The target is the 3-isopropylmalate dehydratase large subunit from Pseudomonas, or possibly one domain of it.

Target sequence: MRSILAVLSLLALAGCSSVPSDEVQPVPEKRLLAYQQATAHSTQLTVERDTGFLGAGCFVAFSIDRQLVARIGASESASFHVPPGTHVVGIGIDEEGDGLCSKGYLRRELAVTLAAGETGRFRILSDNRIGYDIRQLD

Starting binder sequence: MDELERIVDEEYEVVKKLGSPEGEVSIYPGDHDKLKEIRLIYDSETGKATFTFISKDGDTSQVTVNPEKFSDERIKELMLENLRDLVQ

Here is the predicted structure of the unmutated complex.
């Protein structure tokens, strides 16, 4: 009994993190705010948010070059058409969110270079130690 | 020169002198009333540097960049923009 309780306590101390979603849904058009039209020189940037569990009822603000371009829910994905070259992608608080969804502070940014013809792929994740993060996928 | 810009200039010079250090480097600018710490982690597998800015209130702002693909001036600009947002 005590050994089982000690193991359960250690499991409770282990960090909990989000996992990639098995089925992503597209972010609805009303929450896609920019870069939705391809141009002759554009390349593609995609982002997927994990199933998430920390703050899963809130949207995460997604920015490209410090411009808000989407409000992304858990298990959602979006694609954007950006020029090739350097970009800063980032996540922040959903300032239009209800209740606590618009409160607190979040800023995580990645400065990346996207070559012509390259699809930049990104993942929004969370865990109970670091909160939200954004990472580039290979 | 404003206080945050001076802090960025001074701390970036320290980062340049350290090169690509293994592990975490922490810098404590004691002369700012809202900024507690600047933290640097260099990931040798990806070649990316992560700057984490920590306010005295416990808020954190973070930017990750490959320093081989961005100029010193651009990296300092990203650092300054994150710091200004964090402590405004």
């Amino acid at each position: 009994m005590r050994s089982i309780l000690a193991v359960l306590s250690l499991l409770a101390l282990a960090g909990c993190s989000s996992v990639p979603s098995d089925e992503v849904q597209p972010v609805p058009e009303k929450r896609l705010l920019a870069y939705q039209q391809a141009t002759a020189h554009s390349t593609q940037l995609t982002v997927e948010r994990d199933t998430g569990f920390l703050g899963a009822g809130c949207f995460v603000a997604f920015s490209i070059d410090r411009q808000l371009v989407a409000r992304i829910g858990a298990s959602e994905s979006a694609s954007f058409h950006v020029p090739p070259g350097t970009h800063v992608v980032g996540i922040g608080i959903d300032e239009e969110g209800d209740g606590l969804c618009s409160k607190g502070y979040l800023r995580r940014e990645l400065a990346v270079t996207l070559a012509a013809g390259e699809t930049g792929r990104f993942r929004i994740l969370s865990d109970n130690r670091i909160g939200y993060d954004i990472r580039q996928l290979d | 020169m404003d206080e945050l810009e001076r802090i960025v200039d001074e701390e970036y010079e320290v980062v340049k002198k350290l090169g690509s250090p293994e592990g975490e480097v922490s810098i404590y600018p004691g002369d700012h009333d809202k900024l507690k710490e600047i933290r640097l982690i260099y990931d040798s597998e990806t070649g990316k540097a992560t700057f984490t800015f920590i306010s005295k209130d416990g808020d954190t702002s973070q930017v990750t960049v490959n320093p081989e693909k961005f100029s010193d001036e651009r990296i300092k600009e990203l650092m300054l923009e994150n710091l200004r947002d964090l402590v405004q």

All structures and binding effects described here are predicted by computation, not measured in the laboratory.

## Candidate 1

Val63Asn changes a residue in the binder's fourth strand that rests against target Glu109. The model predicts a large loss and cannot place the binder reliably. Valine favors strands and asparagine much less so, which may unsettle the pairing of this strand with the target's. The starting design remains the template for further changes.

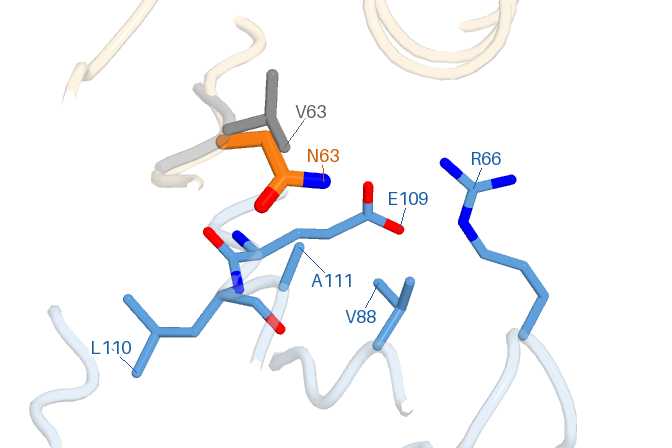
Val63Asn near target Glu109, Leu110 and Ala111, with the old side chain gray, the new one orange and target residues blue. Throughout, dashed lines are the polar contacts of just the one model drawn; the text follows the consensus of the predictions, so the two can differ.

## Candidate 2

Gly23Pro falls in a binder loop with no steady target contact. This candidate is predicted to bind more tightly and becomes the template. Proline makes no steady contact either, so the interface does not explain the gain, though a stiffer loop might help.

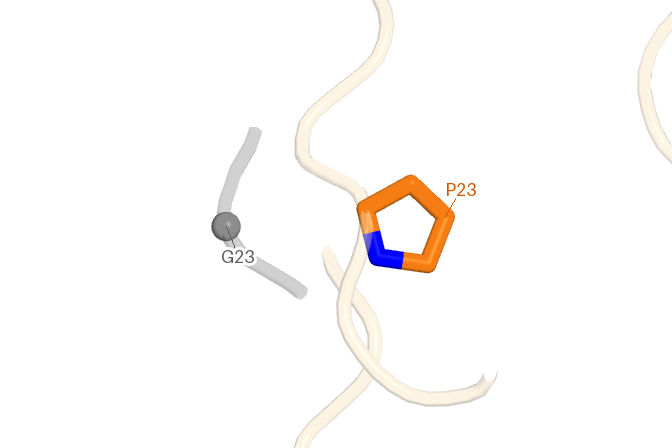
Gly23Pro, with no target residue close enough to draw.

## Candidate 3

In the binder's second helix, Asn82Tyr replaces a residue that hydrogen-bonds to target Arg107 and Glu109. Binding is predicted to be much weaker, and the change is dropped. No dependable complex emerges, probably because the bulky ring cannot reproduce the small amide's bridge between these charged residues.

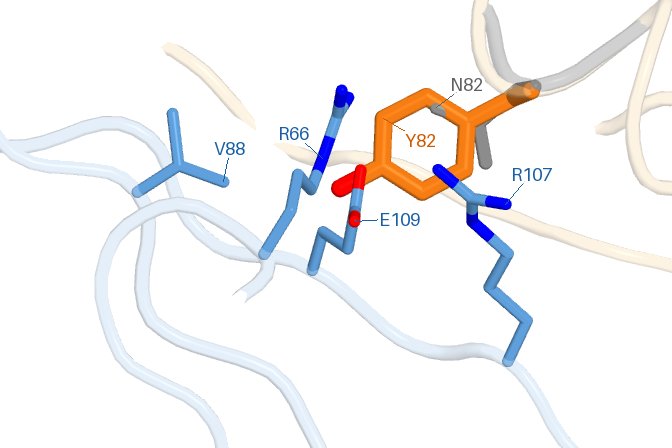
Asn82Tyr beside target Arg107 and Glu109.

## Candidate 4

Ser61Gly removes a fourth-strand side chain that lies against target Tyr105. The change is predicted to be neutral, and the template stays. Glycine only grazes target Tyr105 and Arg107, while binder Thr60 loses its hydrogen bonds to target Arg108 and binder Val63 its contact with target Glu109. These interactions seem individually dispensable.

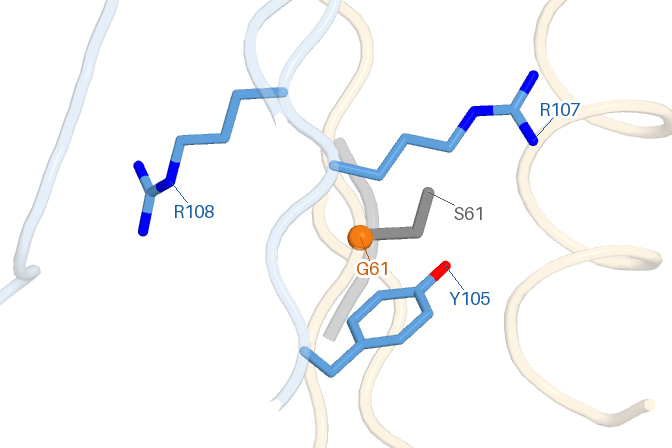
Ser61Gly with target Tyr105, Arg107 and Arg108.

## Candidate 5

Ser61Thr adds a methyl group to the same serine next to target Tyr105. By the model, this candidate is far less likely to bind, and it is set aside. Its position on the target is uncertain. Since glycine is tolerated here, the site may lack room for a branched side chain.

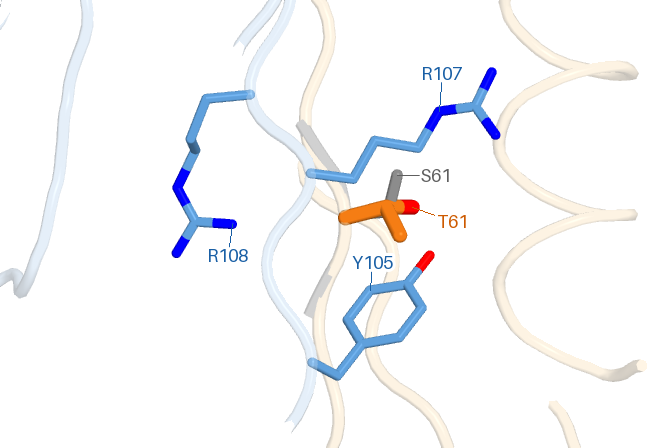
Ser61Thr near target Tyr105, Arg107 and Arg108.

## Candidate 6

Val63Asn again replaces the binder valine touching target Glu109, now with Pro23 present. It is predicted to be strongly deleterious and is discarded. Once more the binder finds no convincing placement, consistent with a need for a strand-favoring or nonpolar residue here.

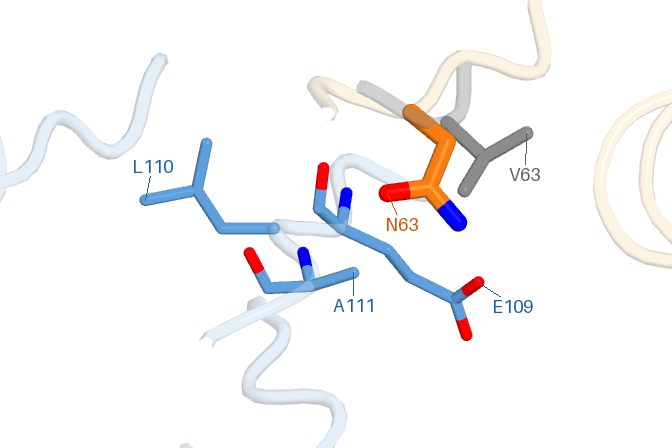
Val63Asn alongside target Glu109, Leu110 and Ala111.

## Candidate 7

Gln62Asn+Glu81Lys+Leu86Phe spans the binder's fourth strand and second helix. Gln62 pairs through its backbone with target Arg107 and Glu109 and hydrogen-bonds to Arg108. Binder Glu81 forms a salt bridge with target Arg66, and binder Leu86 leans on target Tyr105.

The result is a large predicted loss, leaving the template unchanged. The complex is too uncertain to read contacts from. Lysine could repel target Arg66, but none of the changes is tested alone.

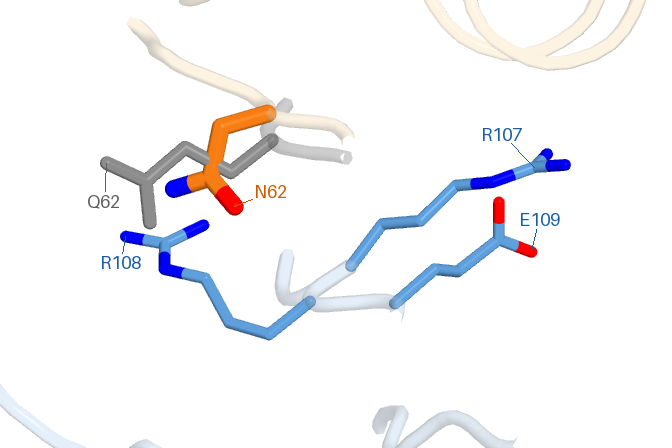
Gln62Asn near target Arg107, Arg108 and Glu109.

## Candidate 8

Leu78Met+Glu81Asp+Asn82Asp lies wholly in the binder's second helix. Leu78 brushes target Arg66, Val88 and Ala111, Glu81 pairs with target Arg66, and Asn82 bridges target Arg107 and Glu109.

This candidate is predicted to bind far more weakly and is not kept. The model settles on no clear arrangement. Asp81 may be too short for the salt bridge, or Asp82 may repel target Glu109, but the effects cannot be separated.

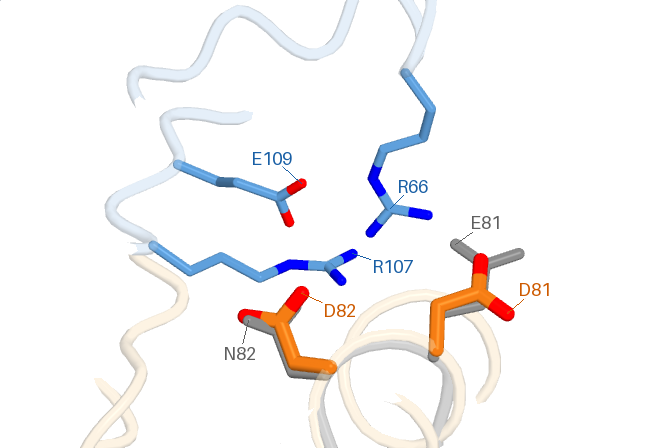
Asn82Asp and Glu81Asp facing target Arg66, Arg107 and Glu109.

## Candidate 9

Gln62Met+Leu78Gly+Leu86Asn changes the binder glutamine bonded to target Arg108, the leucine near target Val88 and the leucine against target Tyr105. The set is predicted to be highly deleterious and goes no further. With no trustworthy complex, the cause is open: methionine lacks glutamine's amide, glycine tends to weaken helices, and asparagine offers tyrosine little nonpolar surface.

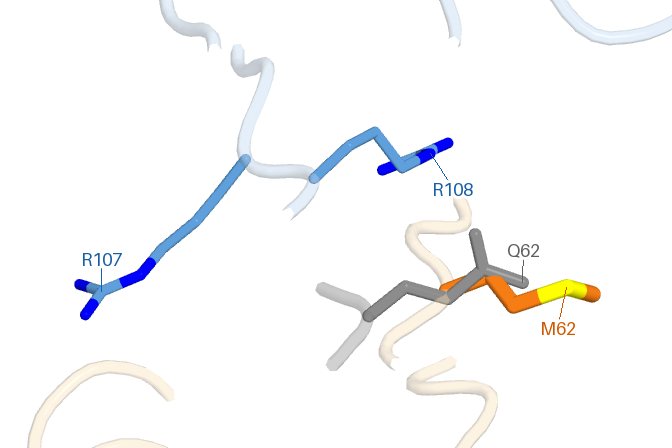
Gln62Met next to target Arg107 and Arg108.

## Candidate 10

In Lys48Tyr+Leu78Ile+Asp85Tyr, the first two positions touch the target only lightly: Lys48, in the binder's third strand, at Gln136, and Leu78 around Val88. Binder Asp85, in the second helix, hydrogen-bonds to target Tyr105 and forms a salt bridge with Arg107.

The model predicts much weaker binding, so the template stands. Tyr48 and Ile78 remain marginal, while Tyr85 lies against target Tyr105 and Arg107 without either polar bond. Binder Thr60 also loses its backbone bond to target Arg108, and binder Asn82 its packing against target Arg107. The missing salt bridge is a plausible cause, though not an isolated one.

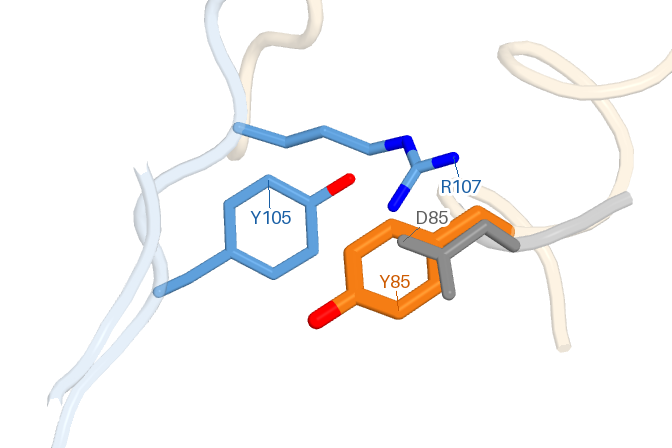
Asp85Tyr with target Tyr105 and Arg107.

## Candidate 11

Gln62Asp alters only the binder glutamine that pairs with the target strand and lies along target Arg108. A large loss is predicted, and the glutamine stays. The binding geometry becomes unreliable, even though an acid might seem to suit arginine. Aspartate is short and a poor strand former, so reach and backbone preference may matter more than charge here.

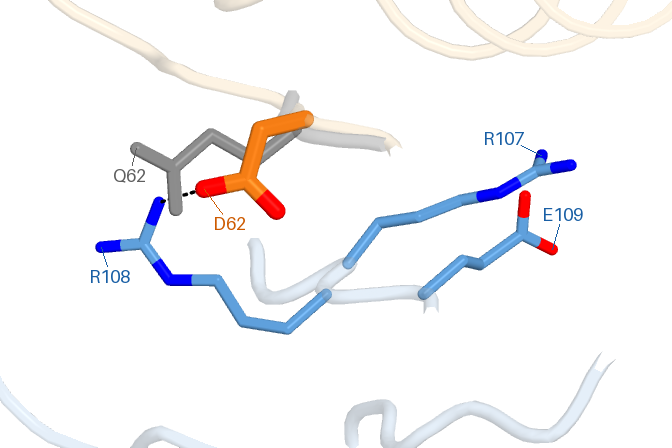
Gln62Asp beside target Arg107, Arg108 and Glu109.

## Candidate 12

Val14Lys sits in the binder's first helix, without steady contact with the target. The change is predicted to be beneficial and joins the template. Lysine also stays off the interface, so contacts offer no explanation, though it generally suits helices better than valine.

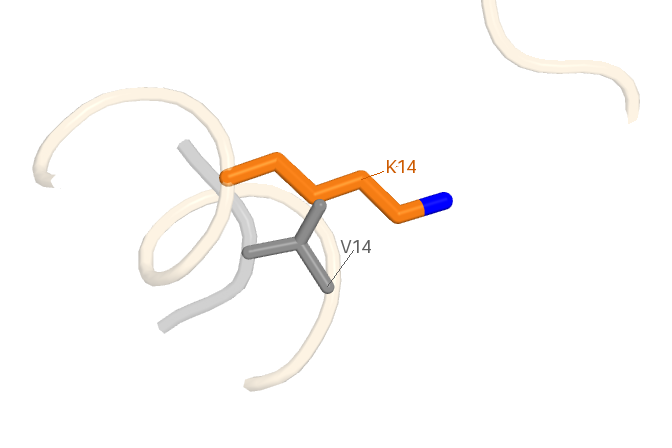
Val14Lys, with no target residue near enough to show.

## Candidate 13

Thr64Ser trims a fourth-strand binder residue whose backbone bonds to target Glu109 and Ala111 and whose side chain meets Leu110. Predicted binding is about the same, and the change is not adopted. Serine keeps the backbone bonds but loses the contact with target Leu110, suggesting that strand pairing is what counts here.

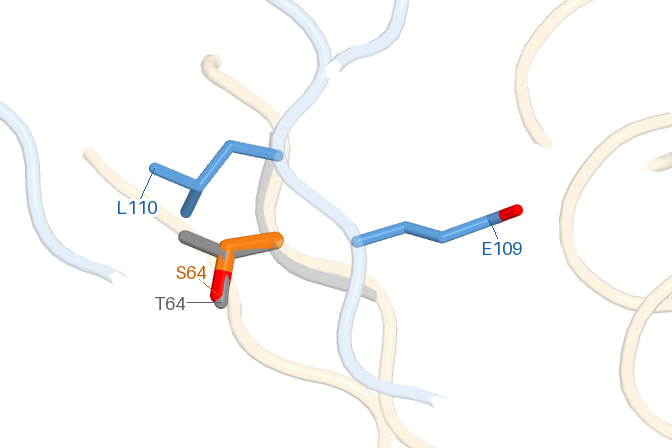
Thr64Ser near target Glu109 and Leu110.

## Candidate 14

Glu11Phe+Thr52Ile+Thr60Glu changes the binder's first helix, third strand and fourth strand, respectively. Of the old residues, only Thr60 steadily touches the target, hydrogen-bonding to Arg108.

The combination gives a predicted gain and becomes the template. Glu60 trades those hydrogen bonds for a salt bridge with target Arg108, and binder Ser61 gains contact with target Arg107. Phe11 and Ile52 stay clear of the target. The charge pair is a likely contributor, but effects within the binder could matter too.

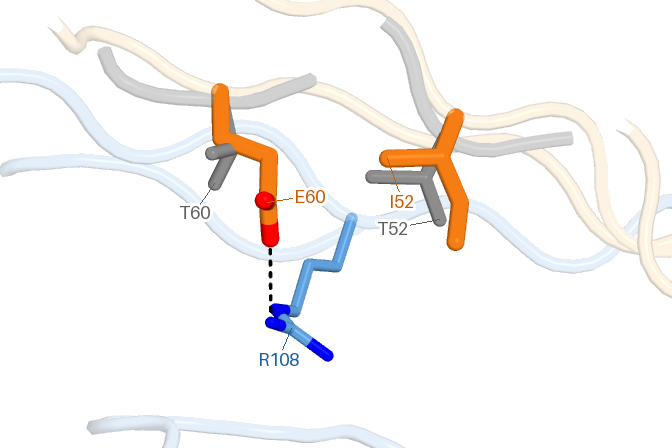
Thr60Glu and Thr52Ile, shown with target Arg108.

## Candidate 15

Phe70Tyr+Glu81Gln+Leu86Met includes a binder loop phenylalanine that nestles against target Thr86, Ala111 and Val112. Binder Glu81 pairs with target Arg66, and binder Leu86 touches target Tyr105.

By the model, this candidate is much less likely to bind, and it is rejected. Tyr70 loses target Val112, Gln81 touches target Arg66 without a salt bridge, and Met86 still meets target Tyr105. Binder Glu60 also loses its salt bridge, and binder Asn82 and Asp85 pack less closely. Weaker charge pairing may be responsible, but no single change can be blamed.

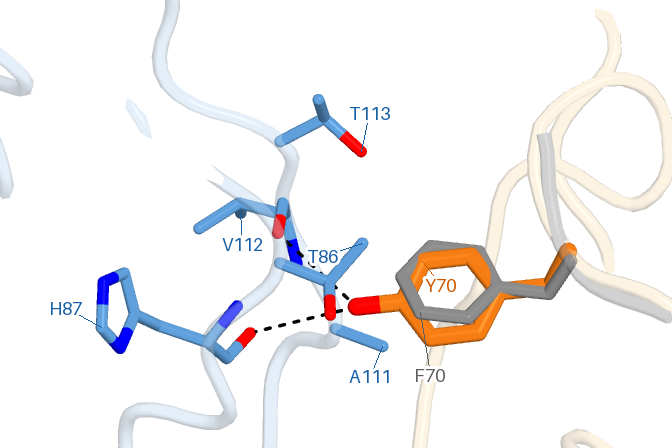
Phe70Tyr near target Thr86, Ala111 and Val112.

## Candidate 16

Asn66Gln+Phe70Gly+Glu81Asn changes a binder loop asparagine that skims target Ala111, the phenylalanine on the target's Ala111 and Val112 patch, and the glutamate paired with target Arg66.

Binding is predicted to weaken sharply, and the template is retained. Gln66 and Gly70 make no steady target contact, Asn81 touches target Arg66 without charge pairing, and binder Asn82 stops packing against target Arg107. Losing both the ring and the salt bridge probably matters, in unknown proportions.

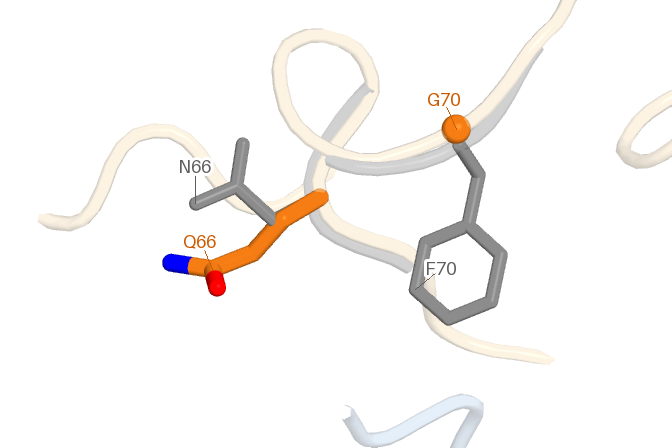
Phe70Gly and Asn66Gln, with no target residue close enough to appear.

## What the target favors

The best design is candidate 14, carrying Glu11Phe+Val14Lys+Gly23Pro+Thr52Ile+Thr60Glu. It is predicted to bind much more tightly than the start, with a confidently modelled interface.

Final binder sequence: MDELERIVDEFYEKVKKLGSPEPEVSIYPGDHDKLKEIRLIYDSETGKATFIFISKDGDESQVTVNPEKFSDERIKELMLENLRDLVQ

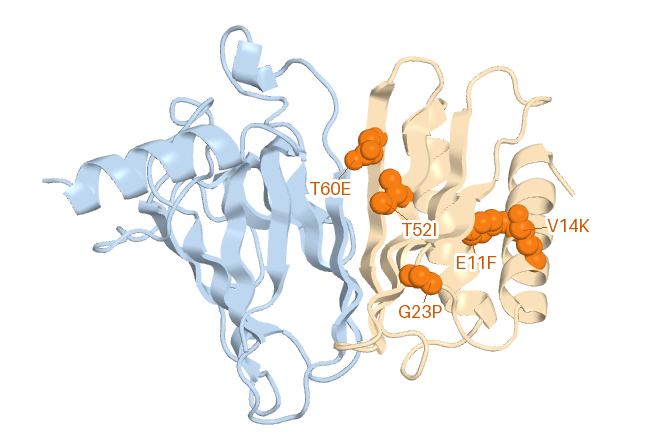
The final complex, with the target pale blue, the binder pale orange and changed side chains as orange spheres.

The predictions favor a binder strand that pairs, through positions 62 and 64, with the backbone of target Arg107, Glu109 and Ala111. Along it, they favor glutamine at 62, valine at 63 and a very small residue at 61, while 64 accepts threonine or serine.

Around that strand, binder acids meet target arginines: Glu60 with Arg108, Glu81 with Arg66 and Asp85 with Arg107. Binder Asn82 supplies a compact amide for target Glu109, Phe70 covers target Ala111 and Val112, and Leu86 rests on target Tyr105. Support for these acids, Phe70 and Leu86 comes only from combined changes. Positions away from the interface, such as 14 and 23, can also improve predicted binding.

The model disfavors asparagine at 63, aspartate at 62, branching at 61 and a bulky ring at 82, along with combinations that remove the salt bridges.